Mutating a minibinder against Thermococcus RelE/StbE

The target is the mRNA interferase RelE/StbE from Thermococcus, or possibly one domain of it.

Target sequence: MSSGGSWVYKLLFHREVLKDMKKIPPETQLRIKQVLQTLKIAPESIHKKPLKGYDDLFSVRVGDYRIIIEPNHEENIIFVWMISHRGKVYERLKRRKGE

Starting binder sequence: MEEIKKRLIDRVEEILKLGDPHQAAMHLELLYLEIAADKDKQKVGPEVFKYALKKVKEMASKVPPDDEKAKDFEEAKKDLRKILEVLKKLQAAQ

Predicted structure:
């Protein structure tokens, strides 16, 4: 039960995330979906690593894959930018953010 | 049982208020996992997702066929039909 806020976090997804998921092996997709559900329900229980070069982005580890998120505490939203293999995160993120 | 169904239908409605087929697809997949893991929710799973499919069909019908979102809605309906079939099997196995 929240003691200080009246807002519950919700997930929003970049439009390409569904395509990201479909490229991942099914057993890993299930693990990623379970992590996403935990982010929605109990985000504080998930370790989030700050992403180098971005002040507002964090990486959540699922095996060899990373979920890249942008928490927005003012709006109570966690925006999911991408789900990618660890070796491709920075390259793909630059394209997705329009760089 | 009616309380469980009502709560799940309310969640479908909240998901669909986003108005975006991509958001709907992602959130409905998460809802499906929640239902599939709970025997009580499995009892009403098909009814909940019949409702979701009905509403997504209604949303899709308002999109012009040449709109960029038309393909996204077709994929969402296809994915929902697959989920509904799985939920029917889970319910029947009780």
């Amino acid at each position: 039960m929240s003691s200080g806020g009246s807002w519950v976090y919700k997930l929003l997804f970049h439009r390409e995330v569904l395509k990201d998921m479909k490229k991942i092996p099914p057993e890993t997709q299930l693990r990623i979906k379970q992590v996403l559900q935990t982010l929605k329900i109990a985000p504080e229980s998930i370790h989030k690593k700050p992403l180098k070069g971005y002040d507002d982005l964090f990486s959540v580890r699922v095996g060899d894959y990373r979920i890249i998120i942008e928490p927005n505490h003012e709006e109570n939203i966690i925006f999911v930018w991408m789900i990618s293999h660890r070796g491709k995160v920075y390259e793909r993120l630059k394209r997705r953010k329009g760089e | 049982m009616e309380e469980i169904k009502k709560r799940l239908i309310d969640r479908v409605e909240e998901i669909l208020k986003l108005g975006d087929p991509h958001q709907a697809a992602m959130h409905l997949e998460l809802l499906y996992l929640e239902i599939a893991a709970d025997k009580d929710k499995q009892k009403v799973g098909p009814e909940v997702f019949k409702y979701a499919l009905k509403k997504v069909k209604e949303m899709a019908s308002k999109v012009p066929p040449d709109d960029e979102k038309a393909k996204d809605f077709e994929e969402a309906k296809k994915d929902l039909r697959k989920i509904l079939e799985v939920l029917k099997k889970l319910q029947a196995a009780q």

All structures and binding outcomes reported here are computational predictions, not experimental measurements.

Round 1. A25V+M26D changes neighboring residues in binder helix 2, where A25 grazes target L18 and M26 rests against target F13, V17 and L18. The pair is strongly disfavored by the calculation, so the starting design remains the parent sequence. The variant cannot be placed reliably on the target. Putting a carboxylate against a hydrophobic patch is the likely problem, although the extra bulk of valine may contribute.

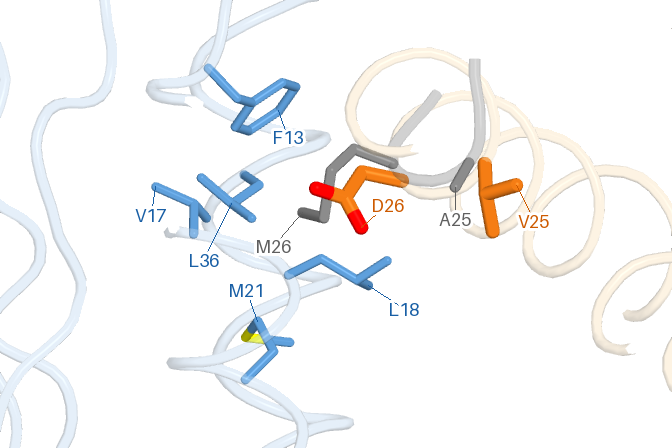
A25V+M26D laid onto the parent's pose, with old side chains in gray, new ones in orange, and target F13, V17, L18, M21 and L36 in blue. Dashes in these pictures mark polar contacts in a single prediction; the text follows the consensus of the predictions, so the two can differ.

Round 2. H22M replaces a histidine in binder helix 2 that lies against R15, a loop residue of the target. Predicted binding is essentially unchanged, and the mutation is not kept. The methionine touches target L18 instead of R15, so it may simply trade one contact for another of similar worth.

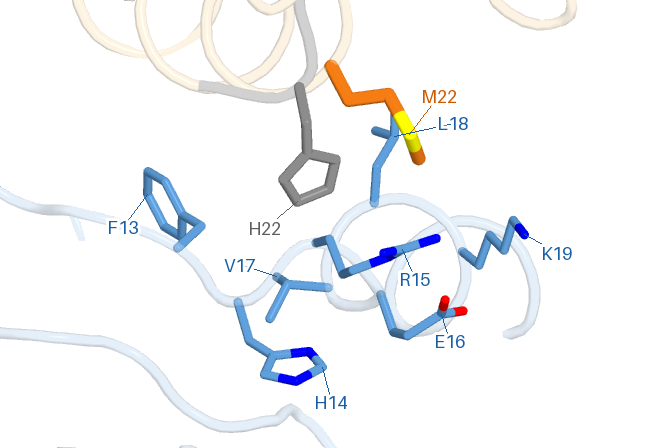
H22M beside the target segment from F13 to K19, including R15 and L18.

Round 3. H22Y puts a larger ring in place of the same histidine next to target R15. It ranks about level with the parent sequence, which stays. The tyrosine contacts target F13, H14, R15 and L18 and hydrogen bonds to the backbone of H14, V17 and L18. Meanwhile binder L18 moves from target L12 to K10, binder M26 loses target V17, and binder D79 loses its salt bridge to target K22. These losses plausibly cancel the local gains.

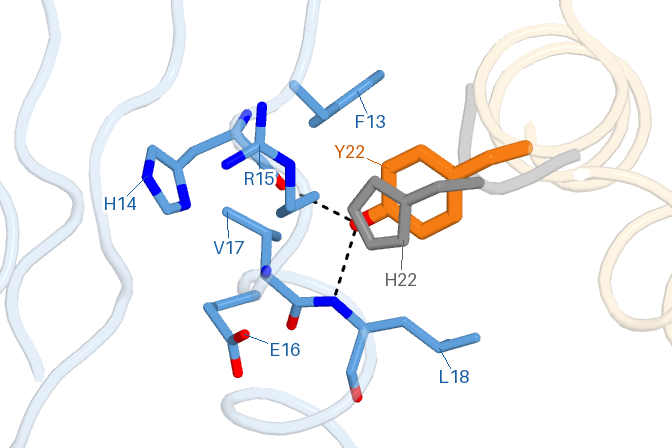
H22Y with target residues F13 through L18.

Round 4. H22V+K82E combines a small branched residue at the position facing target R15 with a charge reversal in binder helix 4, where K82 has no consistent target contact. Predicted binding is much stronger, and this becomes the parent sequence. V22 touches both target R15 and L18, while E82 has no steady partner in this model. Binder A25 now meets target L18, binder M26 reaches target M21, and a hydrogen bond to target Q37 comes from the backbone of binder L30 instead of from E34. Binder L18 loosens its contact with target L12. A closer seating of helix 2 could explain the gain, as could more negative charge near a basic surface, but neither mutation is tested alone.

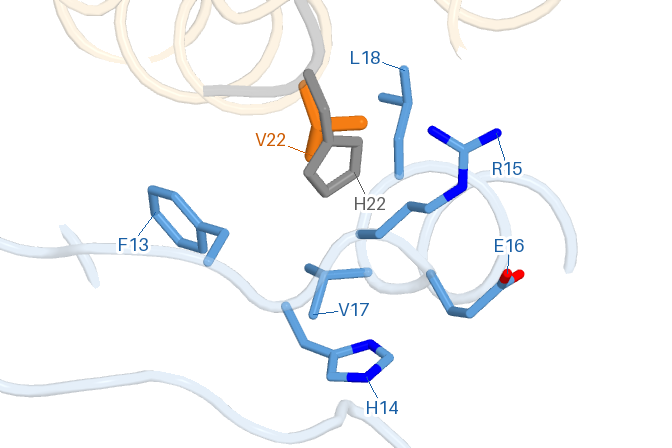
H22V with target F13, H14, R15, E16, V17 and L18.

Round 5. M26F places an aromatic ring where the binder's methionine nestles among target F13, V17, L18 and M21. The variant ranks far worse and is dropped. Phenylalanine keeps all those partners and adds target L36, but binder L30 loses its contact with target L36 and its hydrogen bond to Q37, and binder E75 loses its salt bridge to target K22. The rigid ring probably fits only at its neighbors' expense, whereas methionine can bend to suit the site.

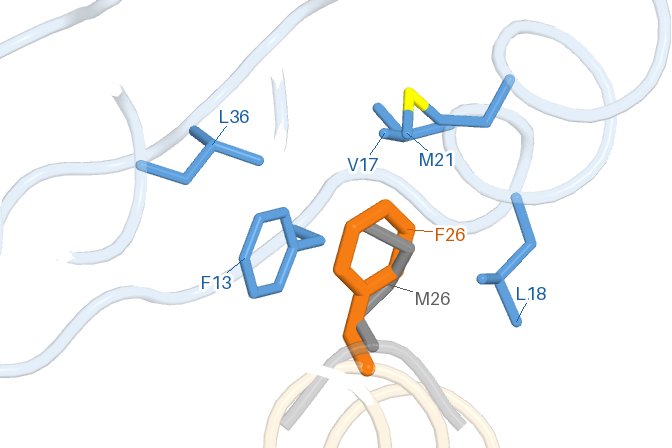
M26F among target F13, V17, L18, M21 and L36.

Round 6. M26G+E68R removes the binder side chain from that hydrophobic patch and reverses the charge of a binder loop residue that touches target R15. This is predicted to impair binding severely, and the parent sequence stands. No dependable pose emerges. Glycine would leave the patch unfilled and could destabilize the helix, while arginine could repel target R15, but the two effects cannot be separated.

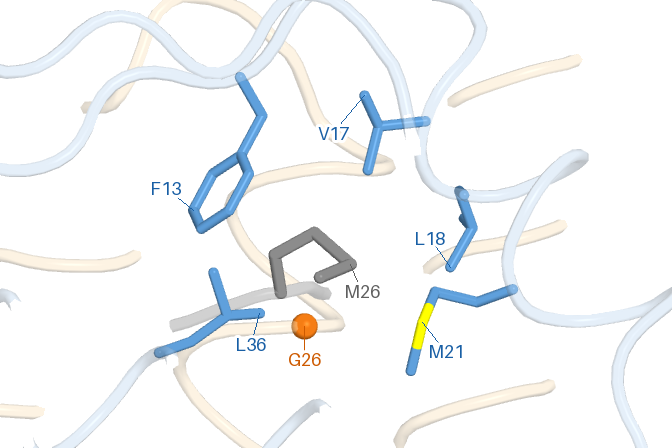
M26G superimposed on the parent's pose, with target F13, V17, L18, M21 and L36.

Round 7. L18W+M26F enlarges binder L18, which only brushes target K10 and L12 from helix 1, and again replaces the methionine in the hydrophobic patch. Predicted binding is far weaker, so neither mutation is carried forward. W18 lies against target K10, and F26 retains the methionine's partners. However, binder A25 parts from target L18, and the links to target Q37 and K22 that broke in round 5 break again. Since M26F alone is very costly, it could account for the result, and the tryptophan does not rescue it.

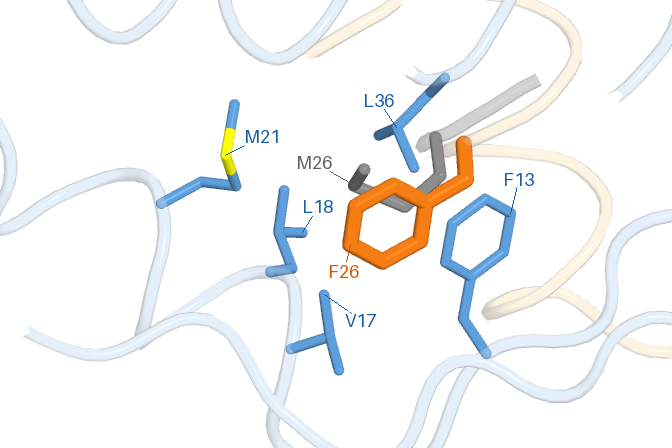
The M26F mutation of L18W+M26F, with target F13, V17, L18, M21 and L36.

Round 8. D79W replaces an aspartate in binder helix 4 that forms a salt bridge with target K22. The calculation disfavors it, and the aspartate stays. Tryptophan finds no lasting contact with the target, so the binder appears to give up a charge pair for nothing in return.

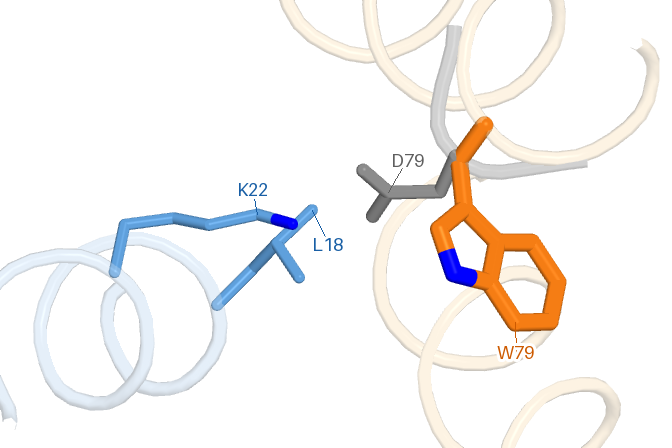
D79W with target L18 and K22.

Round 9. V22L+L33M makes conservative changes in binder helix 2, where V22 touches target R15 and L18, and L33 touches target L30 and K33. Together they rank far below the parent sequence and are discarded. L22 keeps target R15 but loses L18, and M33 keeps target K33 but exchanges L30 for Q34. The contacts that binder A25, M26 and L30 gained in round 4 also disappear. This suggests that the helix sits less snugly, though either mutation could be responsible.

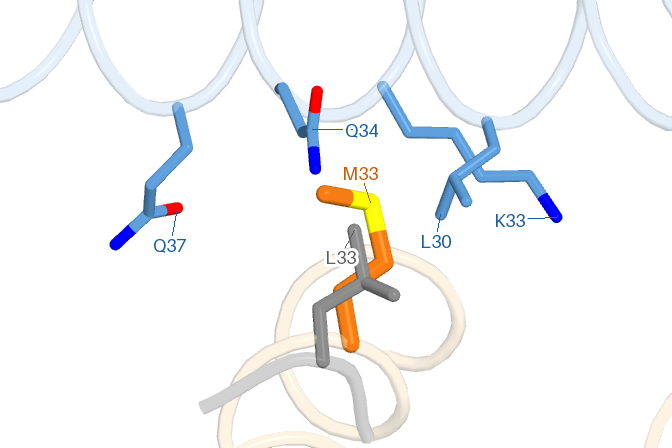
L33M with target L30, K33, Q34 and Q37.

Round 10. E29R reverses the charge of a glutamate in binder helix 2 that lies along target K33 and forms a salt bridge with it. The mutation is predicted to improve binding and joins the parent sequence. The arginine hydrogen bonds to target Q29, although it sits near the positive charge of target K22, and the pose shifts. Binder L30 gains target F13, binder L33 moves from target L30 to Q29, and binder A37 picks up target L30. Binder A25 loses target L18, and the backbone hydrogen bond to target Q37 goes too. The new bond and rearranged packing seem to outweigh both the losses and the repulsion.

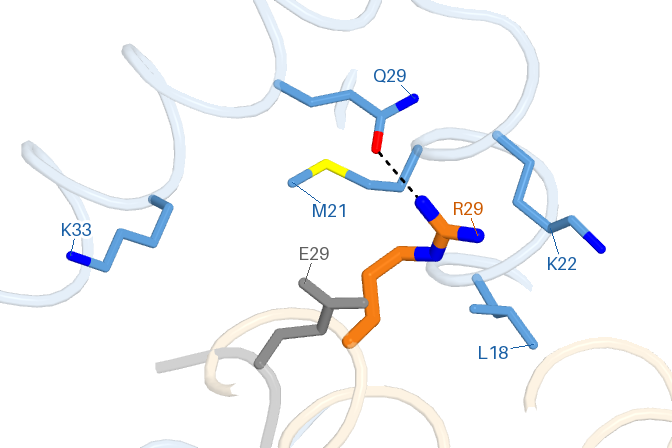
E29R with target L18, M21, K22, Q29 and K33.

Round 11. L30W enlarges a leucine in binder helix 2 that sits against target F13, K33 and L36. The calculation strongly disfavors the change, and leucine is retained. Tryptophan keeps those partners and reaches target L11, but binder H27 loses both its packing against L11 and its hydrogen bond to that residue's backbone. Binder L33 also replaces A37 against target L30. Most likely the indole crowds H27 away from a useful interaction.

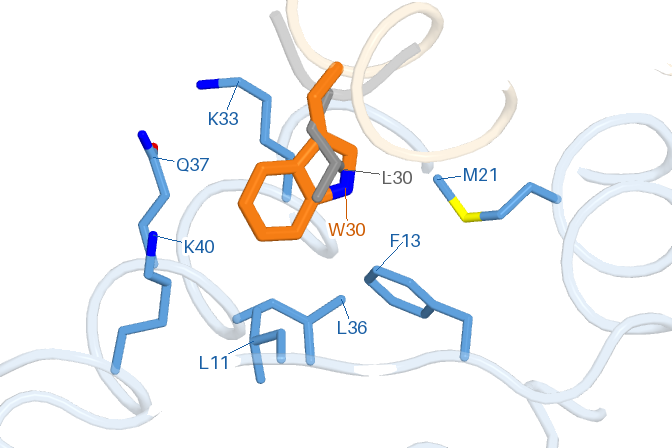
L30W with nearby target residues, including L11, F13, K33 and L36.

Round 12. R29Y replaces the binder arginine that hydrogen bonds to target Q29 and lies close to target K22. It ranks better and becomes the parent sequence. Tyrosine preserves a hydrogen bond to Q29 while fitting against target L18, M21, K22 and Q29. Binder E68 loses a salt bridge to target R15, and binder D79 loses packing against target L18 and K22. The net gain probably comes from covering nonpolar surface with a neutral ring and relieving the charge repulsion.

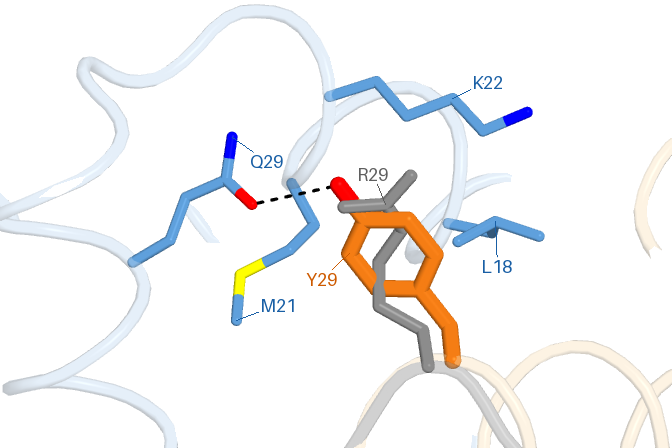
R29Y with target L18, M21, K22 and Q29.

Round 13. D72F removes an aspartate in binder helix 4 that pairs with target R15. Predicted binding hardly moves, and the parent sequence is unchanged. The phenylalanine lies against the same arginine, and that contact may roughly make up for the salt bridge.

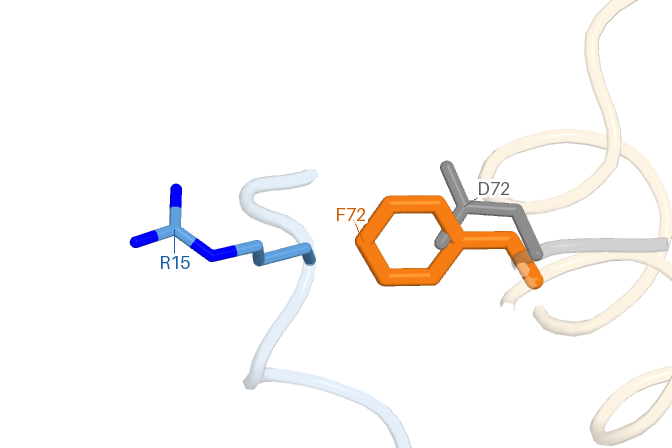
D72F next to target R15.

Round 14. Q23L+H27Q alters polar residues in binder helix 2 that face a target strand. Q23 touches target L12 and hydrogen bonds to the backbone of F13, while H27 touches target L11 and F13 and hydrogen bonds to the backbone of L11. The pair is predicted to impair binding greatly and is not kept. L23 contacts target F13, Q27 only skims L11 and F13, and both hydrogen bonds are gone. Leaving the strand's backbone without these partners is a likely cause, but the share of each mutation is unknown.

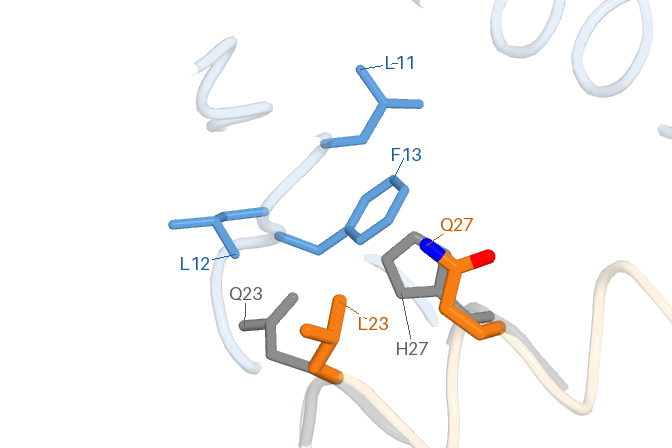
Q23L+H27Q with target L11, L12 and F13.

Round 15. E14A trims a glutamate in binder helix 1 that has no persistent contact with the target. The calculation is indifferent to it, so the parent sequence stays. Alanine makes no steady contact either, as expected for a position outside the interface.

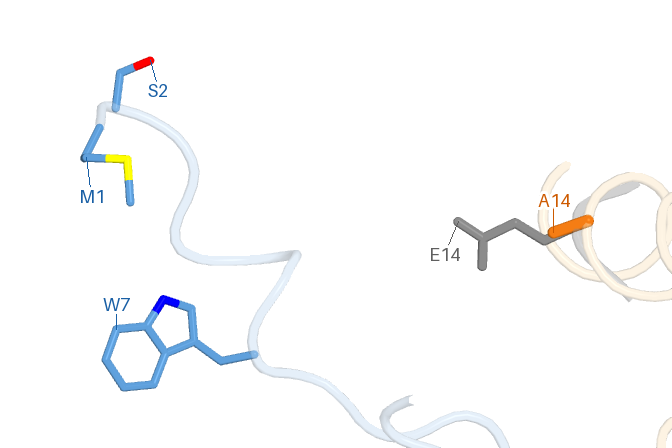
E14A with target M1, S2 and W7.

Round 16. H27Y replaces the binder histidine that lies against target L11 and F13 and bonds to the L11 backbone. The variant ranks about the same and is not adopted. Tyrosine reproduces these interactions, while binder D79 gains target L18, binder M26 loses target M21, and binder L30 loses target F13. Either ring apparently serves here, perhaps because each can both pack and hydrogen bond.

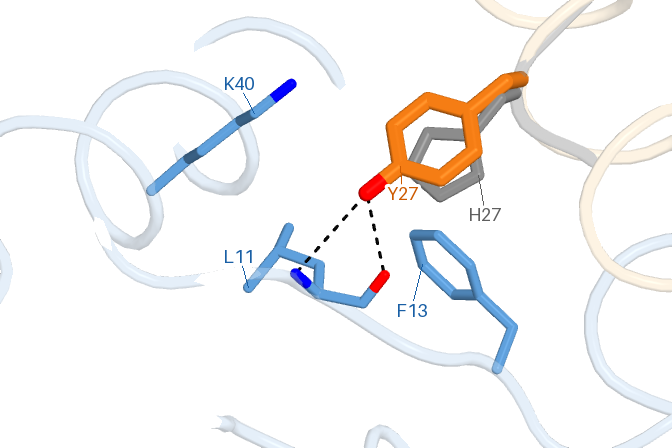
H27Y with target L11, F13 and K40.

The best design is the parent sequence from round 12, which carries H22V+E29Y+K82E relative to the start. Its predicted binding is far stronger than the starting design's, and its interface is modelled with confidence.

Final binder sequence: MEEIKKRLIDRVEEILKLGDPVQAAMHLYLLYLEIAADKDKQKVGPEVFKYALKKVKEMASKVPPDDEKAKDFEEAKKDLREILEVLKKLQAAQ

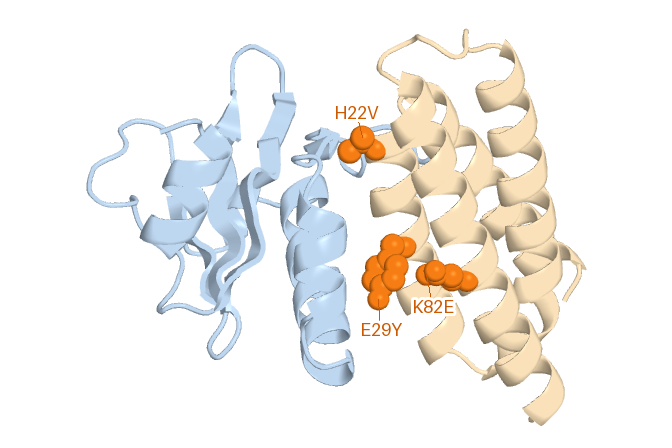
The final complex, with the target in pale blue, the binder in pale orange, and the side chains changed by H22V+E29Y+K82E as orange spheres.

Against this target, the predictions favor an interface carried by binder helix 2. At its center, position 26 does best with a flexible, hydrophobic methionine against target F13, V17, L18 and M21, and position 30 with a leucine against target F13, K33 and L36. At position 29, tyrosine is preferred to either charged residue tried, probably because it combines broad packing with a hydrogen bond to target Q29. Positions 23 and 27 appear to need side chains that hydrogen bond to the target strand's backbone, with glutamine at 23 and histidine or tyrosine at 27. Valine at 22 and leucine at 33 belong to the favored arrangement, though the evidence for them comes from paired mutations.

Around this core, acidic residues in binder helix 4 meet the target's basic side chains. In the final model, D72 pairs with target R15, and both D79 and E82 pair with target K22. D79 is worth keeping, whereas position 72 also accepts phenylalanine. The predictions argue against bulky aromatics at binder positions 26 and 30 and, from paired mutations only, against a charge or a gap at 26 and the loss of the hydrogen bonds to the strand. Extra contacts from a larger side chain seem to count for little when its neighbors lose theirs.